Reading a minibinder interface one swap at a time

The target is an AraC family ligand binding domain-containing protein from Mycobacterium tuberculosis, possibly just one domain of it: MSENSHHRLATTSLTLPPGARIERHRHPSHQIVYPSAGAVSVTTHAGTWITPVNRAIWIPAGCWHQHKFHGHTQFHGVALDPQRYRGGPATPTVLAVNPLMRELIIACSVSYTHL

The starting design is a 94-residue minibinder: QEVRDANRNGRVRVTLDADGYALSIDFEPSEATRGRPLRLILESPRLRLELVFVFEAGVIRIDMRNRPRGTYTLRIIDVATNEVLASVEVRAAD

Predicted starting complex, target first:
Amino acid sequence: MSENSHHRLATTSLTLPPGARIERHRHPSHQIVYPSAGAVSVTTHAGTWITPVNRAIWIPAGCWHQHKFHGHTQFHGVALDPQRYRGGPATPTVLAVNPLMRELIIACSVSYTHL
Amino acid sequence: QEVRDANRNGRVRVTLDADGYALSIDFEPSEATRGRPLRLILESPRLRLELVFVFEAGVIRIDMRNRPRGTYTLRIIDVATNEVLASVEVRAAD
């Protein structure tokens, strides 16, 4: 199965009930994980990262990870193609999210066009 | 549009709201199925979302607003037993 057939559809927005989790998985894209409501923790082999208020978590491509959701959560997973985006941390990293970044993350989850 | 399926090992109800913006998966487990991992597969020619969720009960919503219109297949599988709890076609119309 080729990654190029789905590269523009990797971004996902979900609403999850309190206490839900997504079991351990990995994917070839980098991912920015941002809860616009509630909170999410990401667990990898190197530890657990939790999104404090106005934070996101960067997950490098290929990194095995699990999500746990705290409270009623609105989850946004923005996917970035490593071949097109070569920057970014090599390890899971907490990112600051100001109001402009918040709107860009949410807009990316809406604007996954195939143009 | 509303799509619904029921299963005897716990109740799974699938709905798509009238505008096609949100696909809701409502799981009401039996005692035997509480907290079991559920494999969710949402699929079209252009999209495959496959994740394993664990939750006791409640609603997972998938935002369909930013996804291509058309017909999707949704399957929900009890991972422990490999039993299909729901298998439905979901039409995201304009």
């Amino acid at each position: 199965m080729s990654e190029n057939s789905h590269h523009r559809l990797a971004t996902t927005s979900l609403t999850l009930p309190p206490g839900a989790r997504i079991e351990r998985h990995r994917h070839p894209s980098h991912q920015i994980v941002y809860p616009s409501a509630g909170a999410v923790s990401v667990t990898t082999h190197a530890g657990t990262w939790i999104t404090p208020v106005n934070r996101a978590i960067w997950i490098p491509a290929g990194c095995w990870h699990q999500h746990k959701f705290h409270g009623h959560t609105q989850f946004h997973g923005v996917a970035l193609d490593p071949q097109r985006y070569r920057g970014g941390p090599a390890t899971p990293t907490v990112l600051a999210v100001n109001p402009l970044m918040r709107e860009l993350i949410i807009a990316c989850s809406v604007s996954y066009t195939h143009l | 549009q509303e799509v619904r399926d029921a299963n005897r090992n716990g109740r799974v109800r699938v709905t798509l709201d009238a505008d096609g913006y949100a696909l809701s998966i409502d799981f009401e487990p039996s005692e035997a199925t509480r907290g079991r991992p559920l494999r969710l597969i949402l699929e079209s020619p252009r999209l495959r979302l496959e994740l394993v969720f664990v939750f006791e009960a409640g609603v997972i919503r998938i935002d369909m607003r930013n996804r291509p219109r058309g017909t999707y297949t949704l399957r929900i599988i009890d991972v422990a037993t490999n039993e299909v709890l729901a298998s439905v076609e979901v039409r995201a119309a304009d």

The site centers on target strands containing Leu14 and Ile22. Binder Val52 and Val54 form backbone hydrogen bonds with target Glu23 and Arg21, while binder Arg61 and Asp63 do so with target Thr15 and Ser13. Between these pairings, binder Phe53 rests against target Leu14, Leu16 and Ile22. Binder Asn66 reaches a target helix at Ser109 and Val110.

All structures and binding effects here are inferred by computation, and none has been observed experimentally. Each step swaps binder residues in the template, the best design so far, and is compared with it.

Q: What happens with F53Y and V54F?

A: Predicted affinity decreases sharply, and the binder cannot be placed reliably. Tyr53 may bring a hydroxyl into the greasy patch of target Leu14, Leu16 and Ile22, or Phe54 may crowd target Arg21 and Glu23. Either could be responsible.

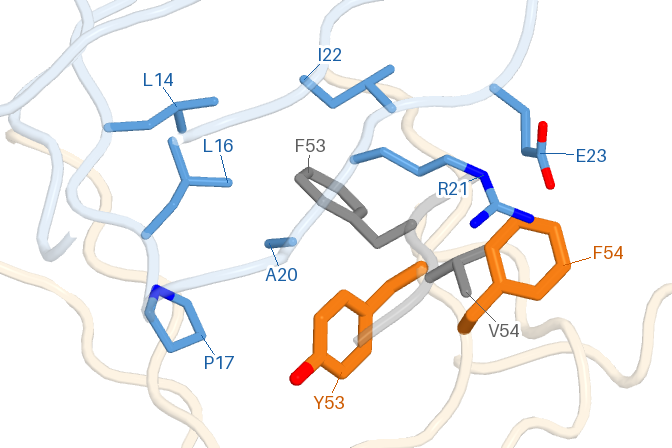
F53Y and V54F are overlaid on the earlier pose near target Leu14, Leu16, Arg21, Ile22 and Glu23, with old side chains gray, new ones orange and target residues blue. Throughout, dashed lines are the polar contacts of just the one model drawn; the text follows the consensus of the predictions, so the two can differ.

Q: How do L47Y and V54T fare?

A: Predicted binding is about level, so the template stays. Thr54, branched like valine, keeps the backbone bond to target Arg21 and hydrogen bonds to target Glu23. Tyr47 gives up a faint touch on target His6, and binder Asn66 leaves the helix. These changes may offset each other.

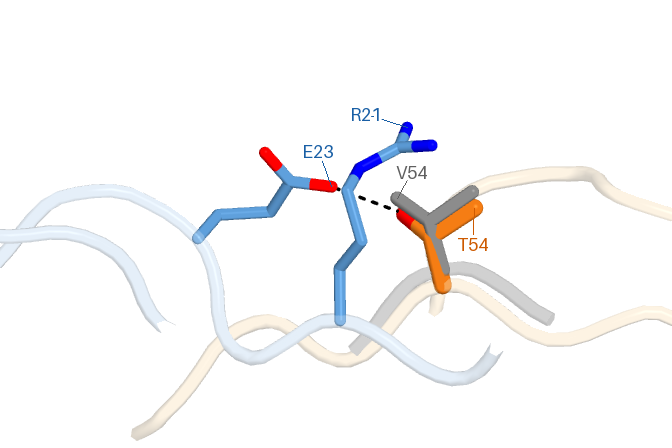
V54T is shown with target Arg21 and Glu23.

Q: What about L49T with R67T?

A: The pair brings a large predicted loss, with no dependable binding mode. Binder Leu49 and Arg67 only graze the target around Thr12, so their contacts do not explain a drop this size.

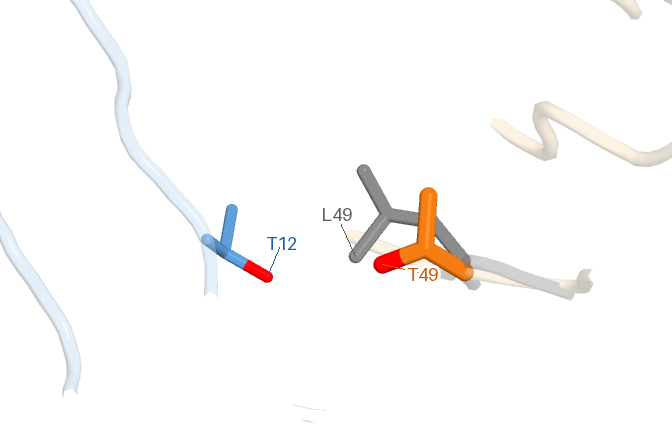
L49T is laid onto the earlier pose beside target Thr12.

Q: What does E50A do?

A: It is predicted to boost binding, and becomes the new template. Glu50 has no lasting target contact, and Ala50 just brushes target Leu9. The binder moves, however: its Arg39 gains a salt bridge to target Glu23, and its Arg67 bonds to the backbone of target Arg8, although its Val52 loses packing against Glu23. Removing a charged side chain with no partner may let the binder settle better.

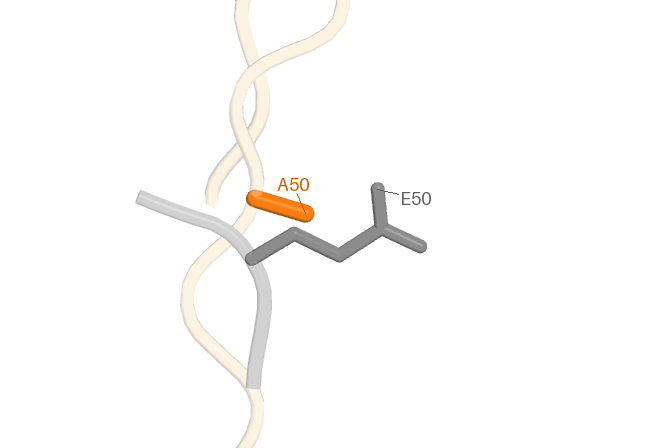
E50A is shown with no target residue near enough to draw.

Q: What follows from L49V and F55L?

A: Predicted affinity decreases. Val49 skims target Arg8 and Leu9 instead of Ser5, while Leu55 meets target Ala20 as phenylalanine does. The binder repositions, gaining contacts through Leu51 and Val52 but losing others, including the salt bridge from its Arg39 to target Glu23. The cost cannot be assigned to either swap.

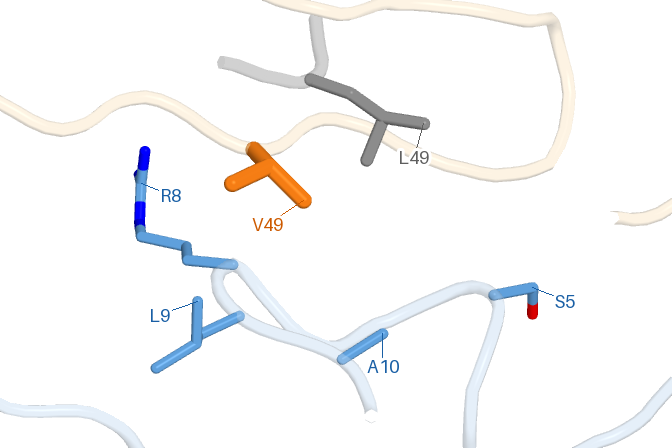
L49V appears with target Ser5, Arg8, Leu9 and Ala10.

Q: Where do D63V and N66R lead?

A: They lead to a large predicted loss, and the binder docks differently. Val63 retains the backbone bond to target Ser13 and contact with target Val110, but no longer nestles against Ser13. Asn66 bonds to the backbone of target Thr11 and Ser109, whereas Arg66 finds no stable partner. A short amide may fit here better than a long, charged chain, though Val63 could also contribute.

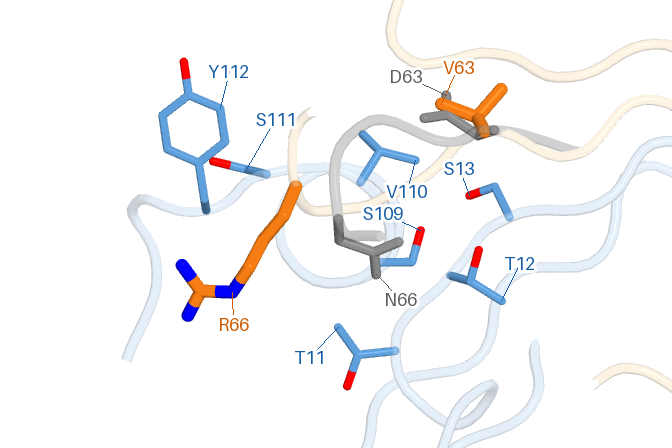
D63V and N66R are drawn with target Thr11, Ser13, Ser109 and Val110.

Q: What is the effect of S87E?

A: Predicted affinity is essentially unchanged, and the swap is not kept. Neither side chain engages the target, which probably explains the tolerance. Binder Phe53 loses contact with target Leu16 at no evident cost.

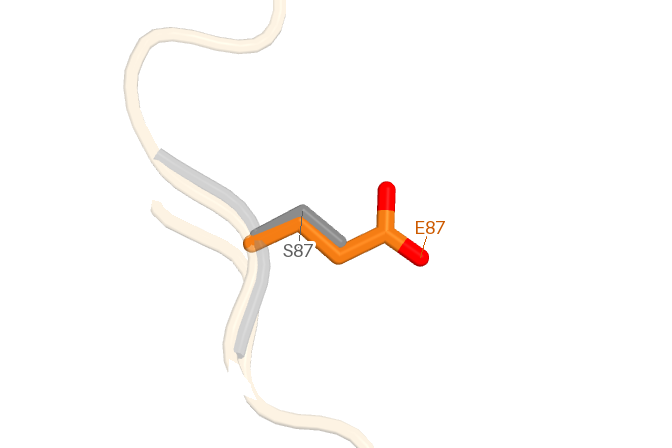
S87E is shown without any target residue in drawing range.

Q: How about A50R with R67I?

A: Together they are predicted to diminish binding greatly, and no trustworthy complex emerges. Isoleucine cannot reproduce the side-chain hydrogen bonding available to Arg67, which bonds to target Arg8, Thr11 and Thr12. Arg50 also restores bulk and charge near target Leu9. Both are plausible causes.

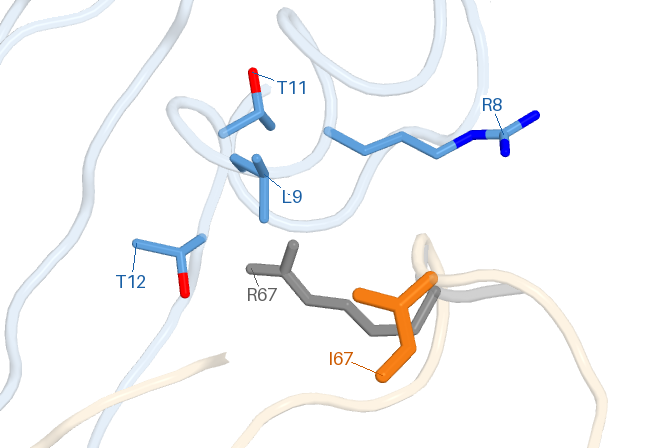
R67I is superimposed on the earlier pose near target Arg8, Leu9, Thr11 and Thr12.

Q: What comes of L49K and G58L?

A: The predicted loss is large, and the binder's position becomes uncertain. Leu49 lightly touches target Ser5, and Gly58 target Pro17, so contacts explain little. Leucine might strain a loop that needs glycine's flexibility, or lysine might be too polar for position 49.

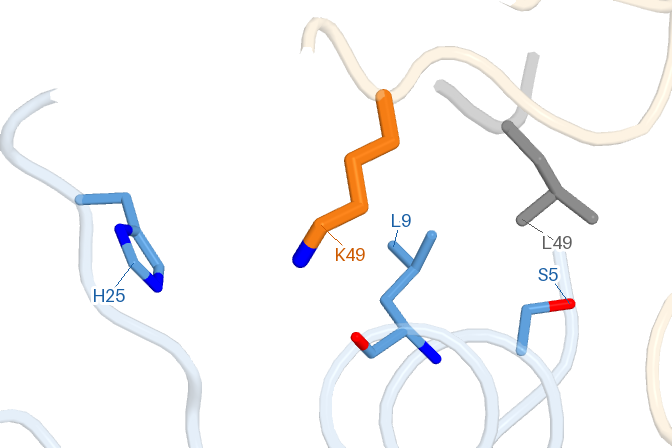
L49K is placed on the earlier pose with target Ser5, Leu9 and His25.

Q: What does R61W do alone?

A: Predicted affinity decreases steeply, leaving no reliable docking. Arg61 both lies against target Thr15 and pairs with its backbone. Tryptophan has the same backbone groups, so the side chain is the likely problem: a rigid ring may not suit a spot occupied by a flexible, polar chain.

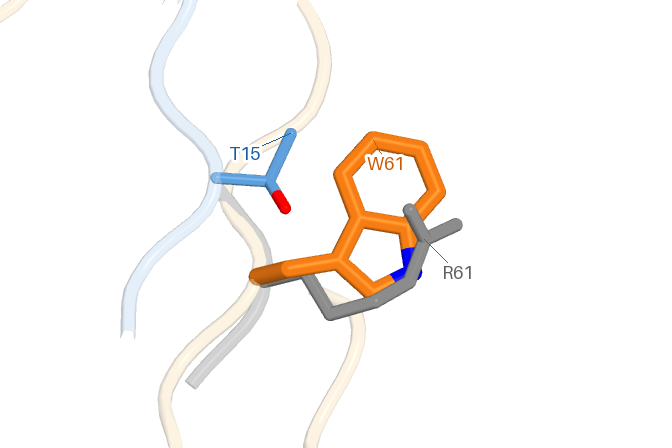
R61W is overlaid on the earlier pose next to target Thr15.

Q: What results from F53T and N66Y?

A: A large predicted loss results. Thr53 contacts target Ala20 instead of Leu14, Leu16 and Ile22. Tyr66 merely grazes target Tyr112, without asparagine's bonds to target Thr11 and Ser109. The strand pairing also slips, with binder Val52 replacing Val54 opposite target Arg21. The phenyl ring may help set that alignment, but this pair cannot establish it.

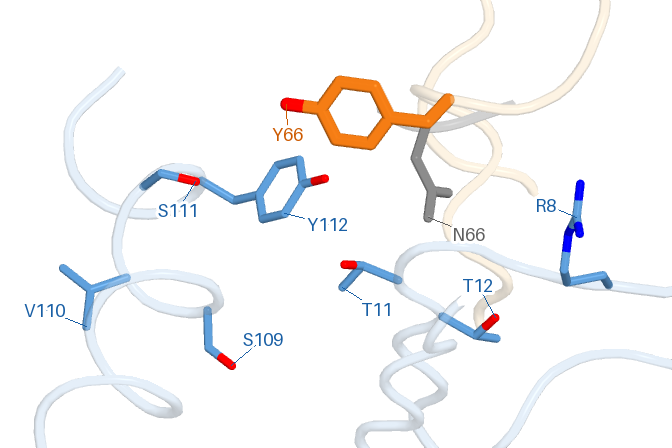
N66Y is shown among target Thr11, Ser109, Val110 and Tyr112.

Q: How does R39K compare?

A: It is predicted to diminish binding. Lys39 preserves the salt bridge to target Glu23, but the binder shifts, losing Phe55's contact with target Ala20, Arg61's packing against target Thr15 and Arg67's bond to target Thr11. Arginine's reach and geometry may therefore matter beyond its charge.

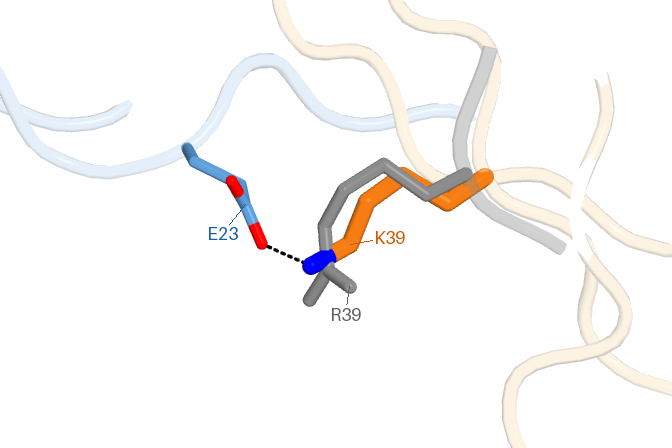
R39K is drawn with target Glu23.

Q: What happens with L47G and F55L?

A: Predicted affinity increases, and both swaps enter the template. Gly47 brushes target Asn4 and Ser5, where leucine has no sustained contact, and Leu55 still meets target Ala20. As the binder adjusts, its Leu49 settles against target Thr12 and its Val52 pairs with target Glu23. Binder Arg39 loses its salt bridge, and binder Phe53 leaves target Leu14 and Leu16. Glycine may allow a closer approach, but neither swap is tested alone, and F55L has also appeared in a predicted loss.

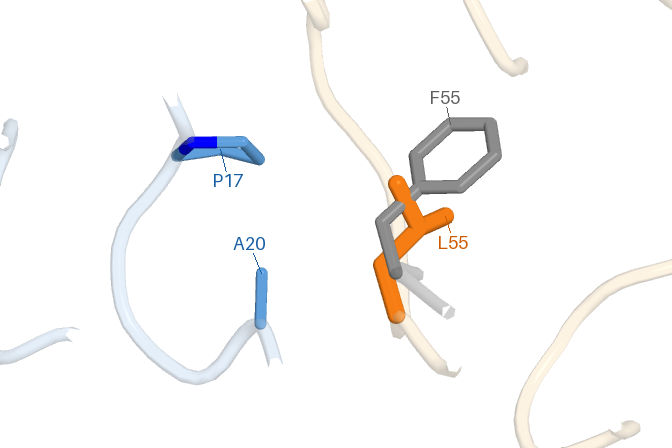
F55L appears beside target Pro17 and Ala20.

Q: What about P37W and R61L?

A: They give a large predicted loss. Unlike Pro37, Trp37 engages the target, bonding to its Arg8 backbone and lying against its Ala10, Ala79, Leu80 and Asp81. Leu61 pairs with target Arg26 instead of Thr15. These contacts belong to another binding arrangement, and apparently do not compensate for the original pairing.

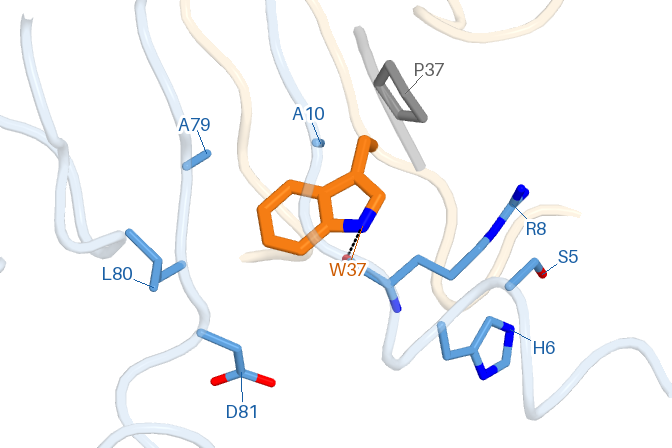
P37W is shown with the old binder laid onto the new pose, near target Arg8, Ala10, Ala79, Leu80 and Asp81.

Q: How do R48N and I62L turn out?

A: Predicted affinity decreases. Arg48's backbone bond to target Asn4 gives way to Asn48's faint contact with target His6, while Leu62 maintains contact with target Leu14. The binder shifts, regaining the Arg39 salt bridge and Phe53's contact with target Leu14, but losing packing against target Thr12, Ala20 and Ser109. The lost backbone bond may matter, though either swap could drive the movement.

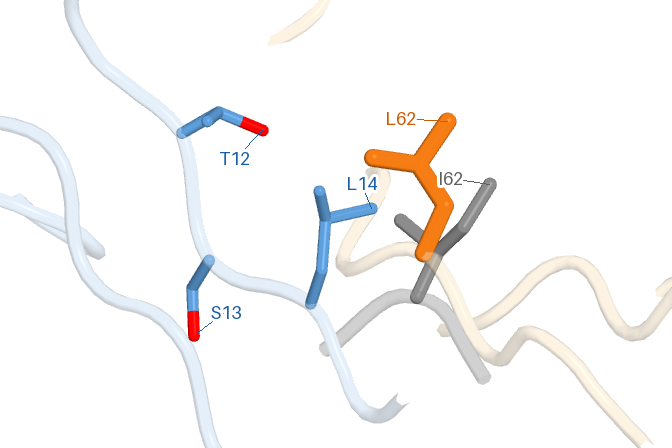
I62L is drawn with target Thr12, Ser13 and Leu14.

Q: What do P45N and A57V bring?

A: They bring a predicted loss. Asn45 lacks proline's slight touch on target His6, Val57 skims target Pro17 as alanine does, and binder Leu51 gains contact with target Ile22. The contacts offer no clear explanation; altered loop shape is one possibility.

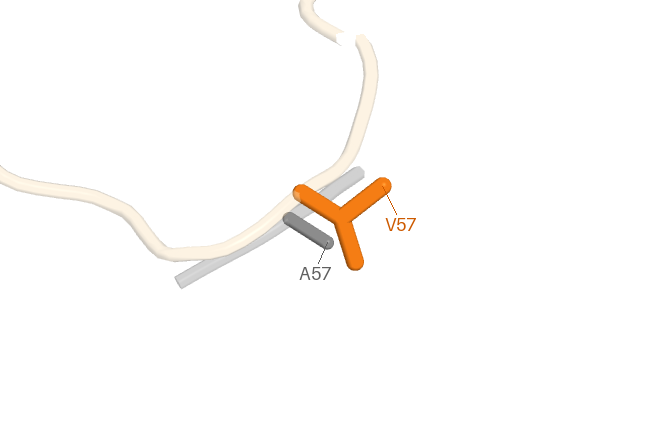
A57V is shown with no target residue close enough to include.

Q: What is the outcome of G47K?

A: The swap is predicted to diminish binding. Lys47 loses glycine's light contact with target Asn4 and Ser5. The binder moves, recovering the Arg39 salt bridge and Phe53's contact with target Leu14, while its Leu49 leaves target Thr12 and its Asn66 loses packing against target Ser109. Since leucine and tyrosine also fail to hold a steady contact here, minimal bulk may suit this position.

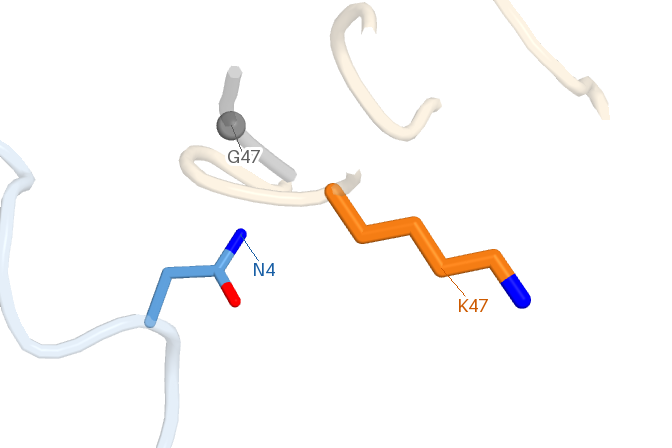
G47K is shown near target Asn4, with the old binder laid onto the new pose.

The best design overall carries L47G, E50A and F55L, a large predicted gain over the start, with a confidently modelled interface: QEVRDANRNGRVRVTLDADGYALSIDFEPSEATRGRPLRLILESPRGRLALVFVLEAGVIRIDMRNRPRGTYTLRIIDVATNEVLASVEVRAAD

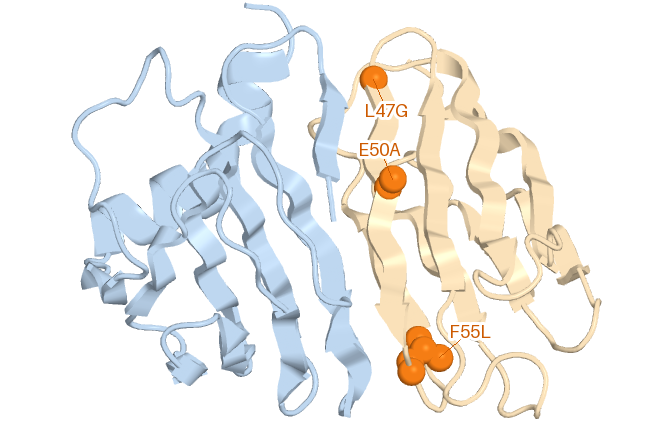
The whole final complex shows the target in pale blue, the binder in pale orange and side chains differing from the start as orange spheres.

For this target, the predictions favor strand pairing along several edges. Binder Val52 and Val54 pair with target Glu23 and Arg21, binder Arg61 and Asp63 with target Thr15 and Ser13, and binder Arg48 and Ala50 with target Asn4 and Ser2. Nonpolar binder side chains support this framework: Leu49 against target Thr12, Leu51 against Met1, Leu55 against Ala20 and Ile62 against Leu14.

They also favor small residues at binder positions 47 and 50, a branched one at 54, a short amide at 66 beside the helix, and arginine at 39, 61 and 67, the last forming a salt bridge with target Glu3. Single swaps argue against lysine at 39 or 47, glutamate at 50 and tryptophan at 61. Paired swaps suggest, less firmly, keeping Leu49 and Phe53 and avoiding bulk at 66. Throughout, the predictions favor preserving the overall strand alignment over gaining any one new contact.